# Fitting a nanobody to a DUF2846 domain

A tyrosine stands out at this site as the only contact residue on a strand, with loops supplying the rest. The target is a DUF2846 domain-containing protein from Aquabacterium sp., and the binder is a nanobody. All structures and binding effects here are computed, not measured.

Target sequence: MRRLASRTDSGRIVVVRGQWGDLRGVAEPLLGGEPLQQMIPYSAFAVDVPAGRHQLSTGTDSTAATVDVAAGSVVAVELRRRLDTRDAYDVVPLGRQEAQTLMQGIRVLGLFDRTAPAAGGPRL

Starting nanobody: QVQLQESGGGLVQPGGSLTLSCAASGYTGNVLITGWFRQAPGKENEGVAAIIVYGSSKTYADSVKGRFTISRDNAKDTVYLRMNSLKPEDTAIYYCASIYETGTPNRYKDYWGQGTQVTVSS

The predicted pose of the binder on its target:
């Protein structure tokens, strides 16, 4: 997979699970319905994506949130646990300084690449 | 497979103390987080305290800071919650839960105990 080929037509989404008190289990964000990376409490990862609109969700009970990613940009979002359900998360945009604050003491799970055309078929 | 067993619950008067234990058996390596959660009747399950091996931290709910202490005995694969200055609002079923890293990198599983009742009443 060619990360360098995507830099002028791609952006980066940083997904953060840093809400205080959210200690339950693992959350698994989906990008266009495809699993990304399981997230333990107080963790984050980044994913490189084609510039454009992307849908993020956290399972069947979640409504997908649209994340607009400009070429060469970094967009941060938080998985914020809903108080009224056990397994649902909202995808909440983060400002730059808010994201930097949350990243202190956070386990970084990695940088992933979803910029290559899918070999296996259409997106959800 | 990991199994978690809580013990140490019971009835205690306000101002009293209890220590809960969470004994883990089965595969106990690669534990990342062990935490205590509680659920009172009619309320949502809430986090009480946790040990998080990354970041070298213990965390507590505001409602228990200064009164509860979480600790771990690695030799016994056991996590403790020492609860002092207990109040009626601490009455709940207390659950132990752990998150483990599997043999597959960045793949995790969580396990829950069956719970132990703590009742704080005159």
């Amino acid at each position: 997979m060619r990360r360098l080929a995507s830099r002028t037509d791609s952006g980066r989404i940083v997904v953060v699970r840093g809400q205080w008190g959210d200690l339950r289990g693992v959350a698994e964000p989906l990008l266009g319905g495809e699993p990304l990376q399981q997230m333990i409490p107080y963790s984050a990862f980044a994913v490189d994506v084609p510039a454009g609109r992307h849908q993020l969700s956290t399972g069947t009970d979640s409504t997908a949130a649209t994340v607009d990613v400009a070429a060469g940009s970094v967009v941060a979002v938080e998985l914020r646990r809903r108080l009224d359900t056990r397994d649902a998360y909202d995808v909440v945009p983060l400002g730059r300084q808010e994201a930097q604050t949350l990243m202190q003491g956070i386990r970084v799970l990695g940088l992933f690449d979803r910029t290559a055309p899918a070999a296996g078929g259409p997106r959800l | 497979q990991v199994q978690l067993q809580e013990s140490g619950g019971g009835l205690v008067q306000p101002g009293g103390s209890l220590t809960l234990s969470c004994a883990a058996s089965g595969y106990t390596g690669n534990v990342l987080i062990t935490g205590w959660f509680r659920q009172a009747p009619g309320k949502e399950n809430e986090g009480v305290a946790a040990i998080i091996v990354y970041g070298s931290s213990k965390t507590y709910a505001d409602s228990v800071k200064g009164r509860f202490t979480i600790s771990r005995d690695n030799a016994k694969d056991t996590v403790y919650l020492r609860m002092n200055s207990l109040k009626p609002e601490d009455t709940a079923i207390y659950y132990c839960a752990s998150i483990y890293e599997t043999g597959t990198p960045n793949r995790y599983k969580d396990y829950w105990g069956q719970g132990t009742q703590v009742t704080v009443s005159s």

Numbering runs sequentially along each chain, not by an antibody scheme. Mutations are always in the binder, and each variant is compared with the template, the best design so far.

## L32D and V53E

After L32D and V53E, how well does the nanobody bind?

Prediction: Probably less well than before. Binder L32 in CDR1 only grazes target I40 and R107, and V53 in CDR2 makes no lasting contact. The variant has no reliable pose. Two new acids may be unwelcome near a hydrophobic patch, but their effects cannot be separated.

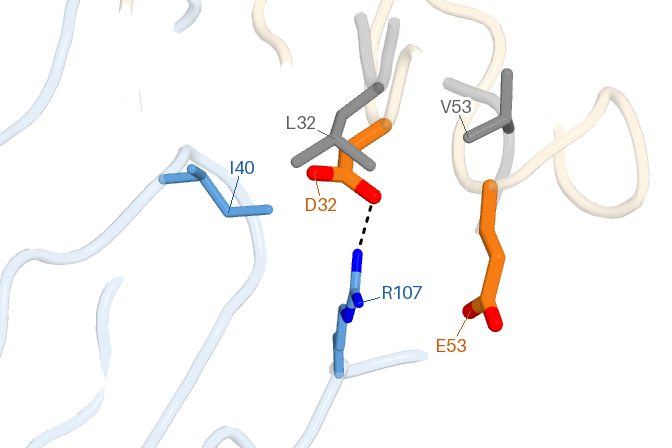
L32D and V53E near target I40 and R107, with old side chains gray, new ones orange and target residues blue. Each close-up shows one of several predicted models, with close polar atoms joined by dashes; the text goes by what most predictions agree on, which may be fewer bonds.

## N106L and Y108D

Do N106L and Y108D compromise binding?

Prediction: Yes, severely. In the template, both CDR3 residues hydrogen-bond through their backbones, N106 to target Q37 and Y108 to Q38. N106 also bonds to the target L109 backbone, while Y108 rests against I40. Removing an amide and an aromatic ring together plausibly loosens this anchor, and no dependable pose emerges.

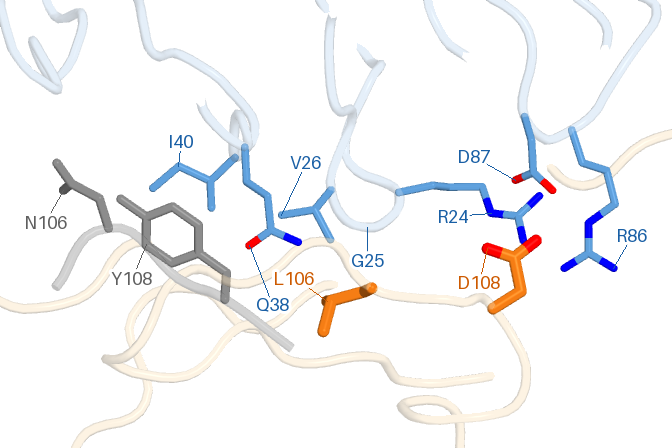
N106L and Y108D laid onto the template's pose, near target V26, Q38 and I40.

## R107P

Is R107P expected to be the better binder?

Prediction: No, it is worse. Binder R107 in CDR3 merely brushes target E28 and Q38, yet the variant cannot be placed with confidence. Proline restricts the backbone and may distort the hydrogen-bonding neighbors on either side.

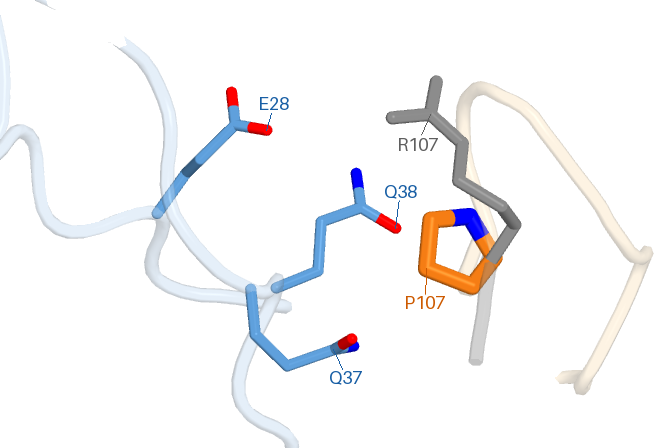
R107P laid onto the template's pose, beside target E28, Q37 and Q38.

## Y108F

Does binding go down after Y108F?

Prediction: No, it goes up. The CDR3 ring keeps its backbone bond to target Q38 and its packing against Q38 and I40, and now reaches L109. Binder N106 gains a hydrogen bond to target R107, while framework N45 leaves target R24. Dropping the hydroxyl seems to suit these nonpolar neighbors. This variant becomes the template.

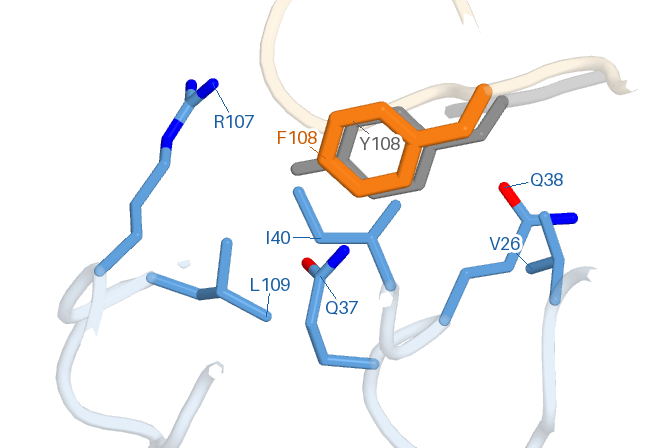
Y108F among target V26, Q38, I40 and L109.

## Y54F

Does Y54F bind more tightly or more loosely than the template?

Prediction: More loosely. This CDR2 ring still lies against target I40, Y42 and R107, but the hydrogen bond to the P41 backbone disappears with the hydroxyl. Binder L32 settles against target I40, apparently too little to repay that loss here.

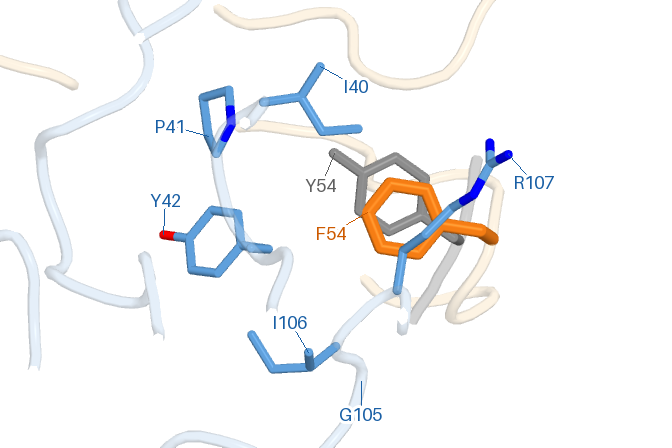
Y54F beside target I40, P41, Y42 and R107.

## I33F

How does binding fare after I33F?

Prediction: It probably weakens. Binder I33 in CDR1 sits against target P41, and phenylalanine adds L23. Binder Y60 gains a backbone bond to target W20, but N106 loses its bond to target R107. The larger ring may nudge the binder out of its best fit.

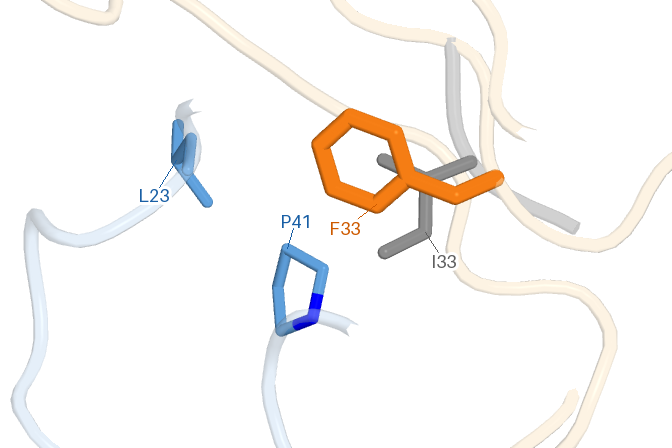
I33F next to target L23 and P41.

## F108T

Does F108T compromise binding?

Prediction: Yes, greatly. Binder F108 spans target Q38, I40 and L109, whereas the threonine variant has no convincing pose. A short, polar, branched side chain probably cannot cover the surface that the ring does.

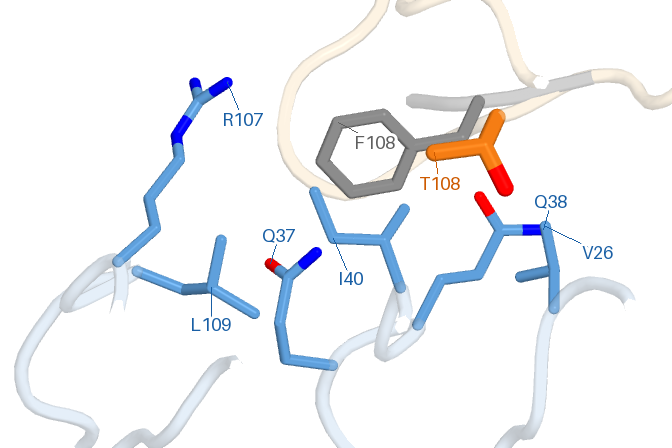
F108T laid onto the template's pose, near target Q38, I40 and L109.

## K58T and T104G

Is the K58T and T104G variant the better binder?

Prediction: No, it is worse. Neither position, in CDR2 and CDR3 respectively, holds a steady contact before or after. However, binder N106 loses its contacts with target Q37 and its bond to target R107. Binder R107 gains bonds to target Q38 and L109 but approaches the like-charged target R107. Glycine may let CDR3 rearrange, though it is not tested alone.

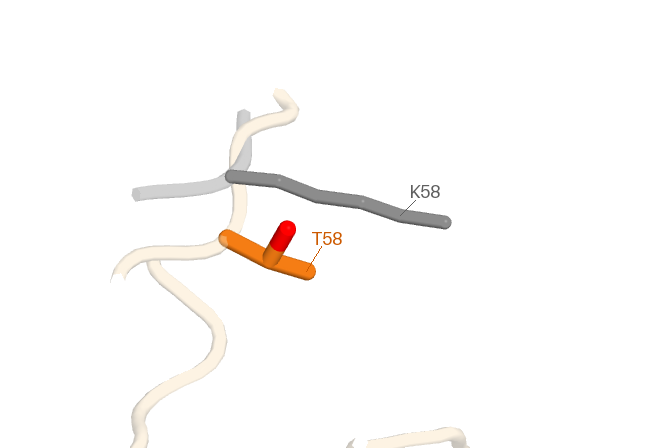
K58T, with no target residue close enough to draw.

## K58T and F108Y

Does binding drop after K58T and F108Y?

Prediction: Yes, it drops. Binder position 58 remains out of contact. Restoring the hydroxyl at 108 coincides with losing the packing on target L109 and the bond from binder N106 to target R107. This mirrors Y108F and points to the tyrosine, although K58T may contribute.

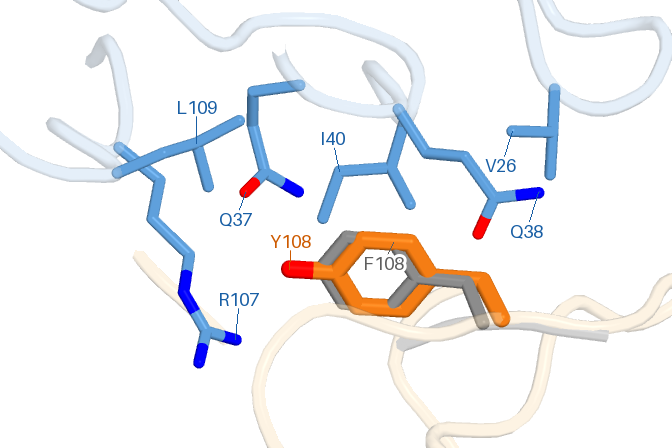
F108Y among target Q38, I40, R107 and L109.

## I33W

Does I33W bind more tightly or more loosely?

Prediction: More loosely. Isoleucine fits against target P41, but tryptophan yields no trustworthy pose. Together with I33F, this suggests limited room for a large ring here.

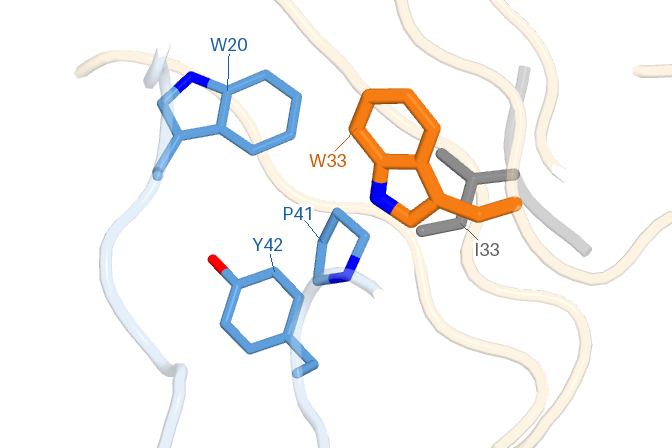
I33W near target W20, P41 and Y42.

## Y54N and T59R

After Y54N and T59R, how well does the nanobody bind?

Prediction: Probably less well. In CDR2, asparagine retains none of Y54's contacts with target I40, P41, Y42 and R107. T59 only skims target W20 and L23, while arginine lies against W20 and Y42. The pose shifts, and binder N106 loses its bond to target R107. The new packing seemingly cannot replace the missing ring.

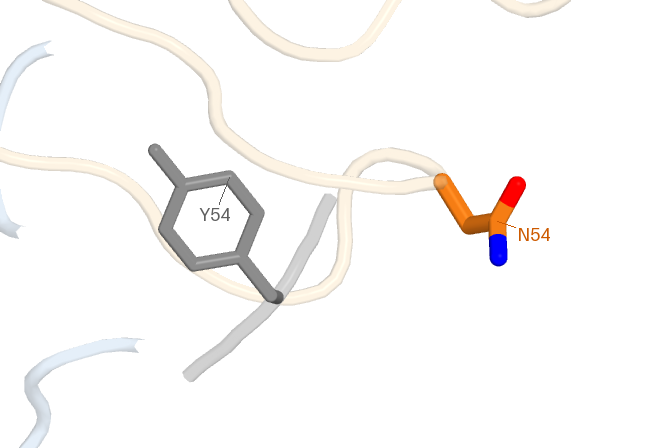
Y54N with the old binder laid onto the new pose, and no target residue close enough to draw.

## L32F and Y54F

Do L32F and Y54F compromise binding?

Prediction: Yes, badly, and no reliable pose remains. In the template, binder L32 and Y54 both adjoin target I40 and R107. Y54F alone costs less, so L32F probably adds harm, perhaps by crowding two rings into one space.

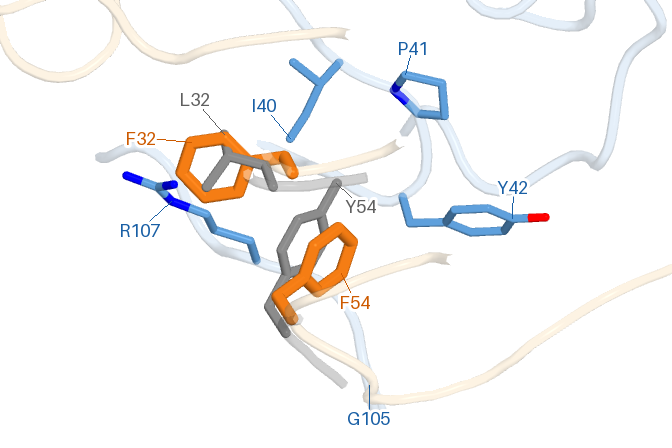
L32F and Y54F around target I40, P41, Y42 and R107.

## G55A and N106D

Is the G55A and N106D variant the better binder?

Prediction: No, it is far worse and cannot be placed confidently. Binder G55 in CDR2 lightly touches target G105, and N106 bonds to target Q37, R107 and the L109 backbone. Aspartate might attract the arginine, but its side chain cannot donate a hydrogen bond, and alanine may strain CDR2. Either could be responsible.

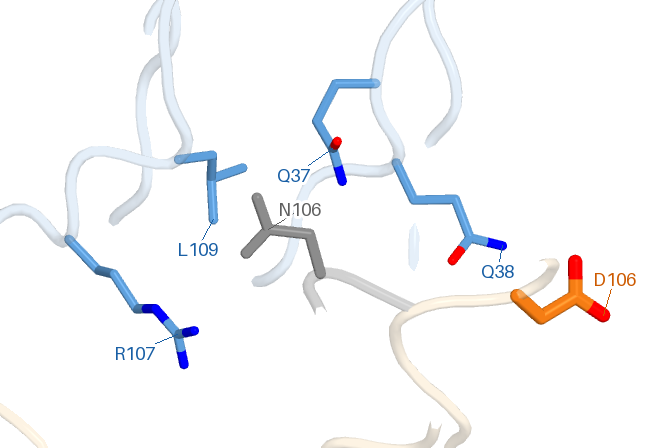
N106D laid onto the template's pose, near target Q37, R107 and L109.

## Y54F and D110E

Does binding go down after Y54F and D110E?

Prediction: No, it rises substantially. Binder F54 again keeps its packing but loses the bond to target P41. In CDR3, D110 simply rests on target G25, whereas the longer glutamate hydrogen-bonds to the G25 backbone and lies against R24. Binder I99 also gains target R24, and L32 gains I40. Since Y54F alone weakens the same template, the gain likely comes from D110E, by itself or in combination. Both mutations enter the template.

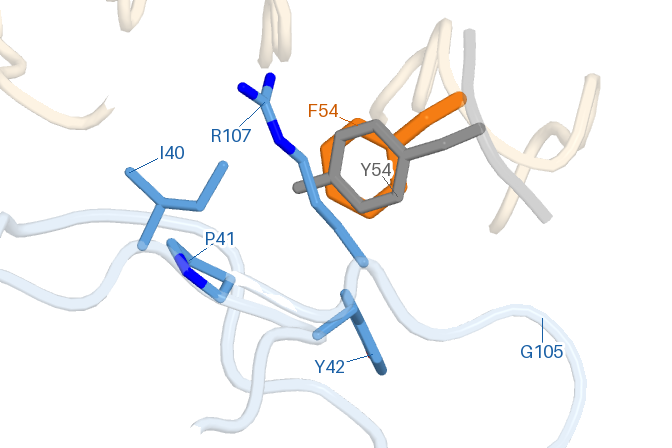
Y54F against target I40, P41, Y42 and R107.

## I99Y and F108I

With I99Y and F108I, is binding tighter or looser?

Prediction: Much looser. In the template's CDR3, I99 touches target R24, I40 and P41, and F108 covers V26, Q38, I40 and L109. The variant finds no dependable pose. Tyrosine may overfill one space while isoleucine underfills the other.

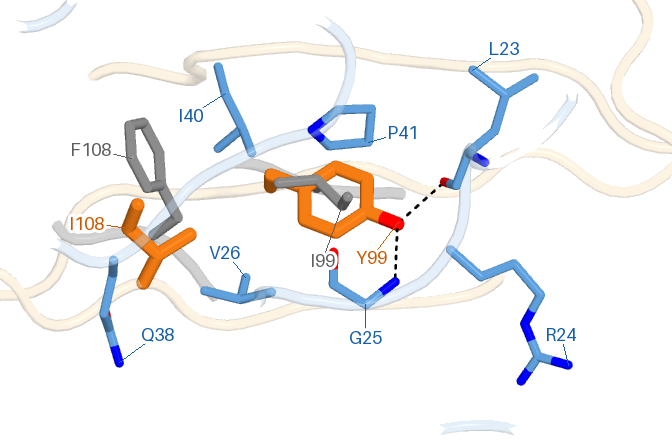
I99Y and F108I near target R24, V26, Q38, I40 and P41.

## I99Q and K109G

How does binding fare after I99Q and K109G?

Prediction: It probably weakens. Glutamine at 99 keeps target I40 and P41 but loses R24, and binder N106 loses its bond to target R107. Binder position 109 just grazes target V26 either way. A polar group on a hydrophobic patch, or a more flexible CDR3, could explain the decline.

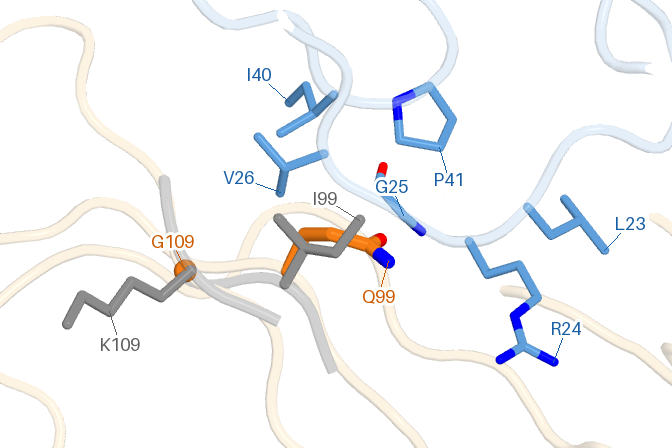
I99Q and K109G near target R24, V26, I40 and P41.

## T104I and K109R

Do T104I and K109R compromise binding?

Prediction: No, the variant roughly matches the template, which stays. Binder position 104 has no steady contact as either residue, and arginine at 109 gives up only a faint touch on target V26. These CDR3 side chains appear peripheral.

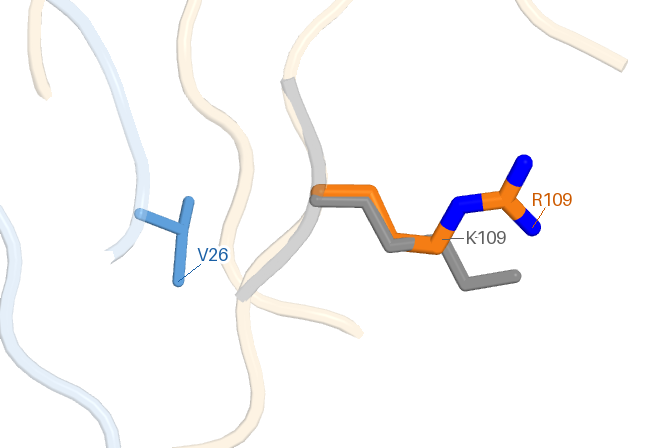
K109R near target V26.

## The resulting design

The best design carries Y54F, Y108F and D110E. It is predicted to bind far better than the starting nanobody, with moderate confidence in the modelled interface.

Final sequence: QVQLQESGGGLVQPGGSLTLSCAASGYTGNVLITGWFRQAPGKENEGVAAIIVFGSSKTYADSVKGRFTISRDNAKDTVYLRMNSLKPEDTAIYYCASIYETGTPNRFKEYWGQGTQVTVSS

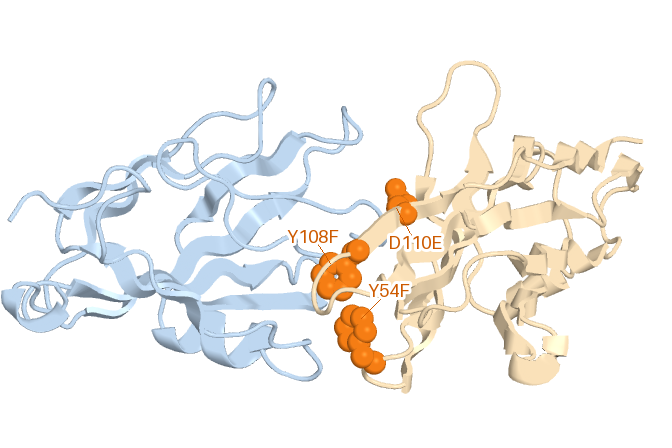
The final complex, with the target pale blue, the binder pale orange and the side chains that differ from the start as orange spheres.

## What this target wants

The predictions favor hydrophobic coverage of target I40 and P41, bordered by hydrogen bonds. Binder 108 does best as phenylalanine, and aliphatic residues suit 32, 33 and 99. Binder 54 appears to need a ring against target I40, Y42 and R107. Phenylalanine serves alongside E110, but tyrosine wins the only direct comparison.

Among polar positions, the models favor glutamate at binder 110, reaching the target G25 backbone, and retain asparagine at 106. In the final model, binder E101 forms a salt bridge with target R107, and binder R107 forms one with target E28. Framework F37 and W112 cover target R24, although neither they nor E101 are varied.

The predictions disfavor large rings at binder 33, proline at 107 and threonine at 108. Evidence from paired mutations also cautions against acids at 32, 53, 106 or 108, rings at 32 or 99, and new glycines in CDR3.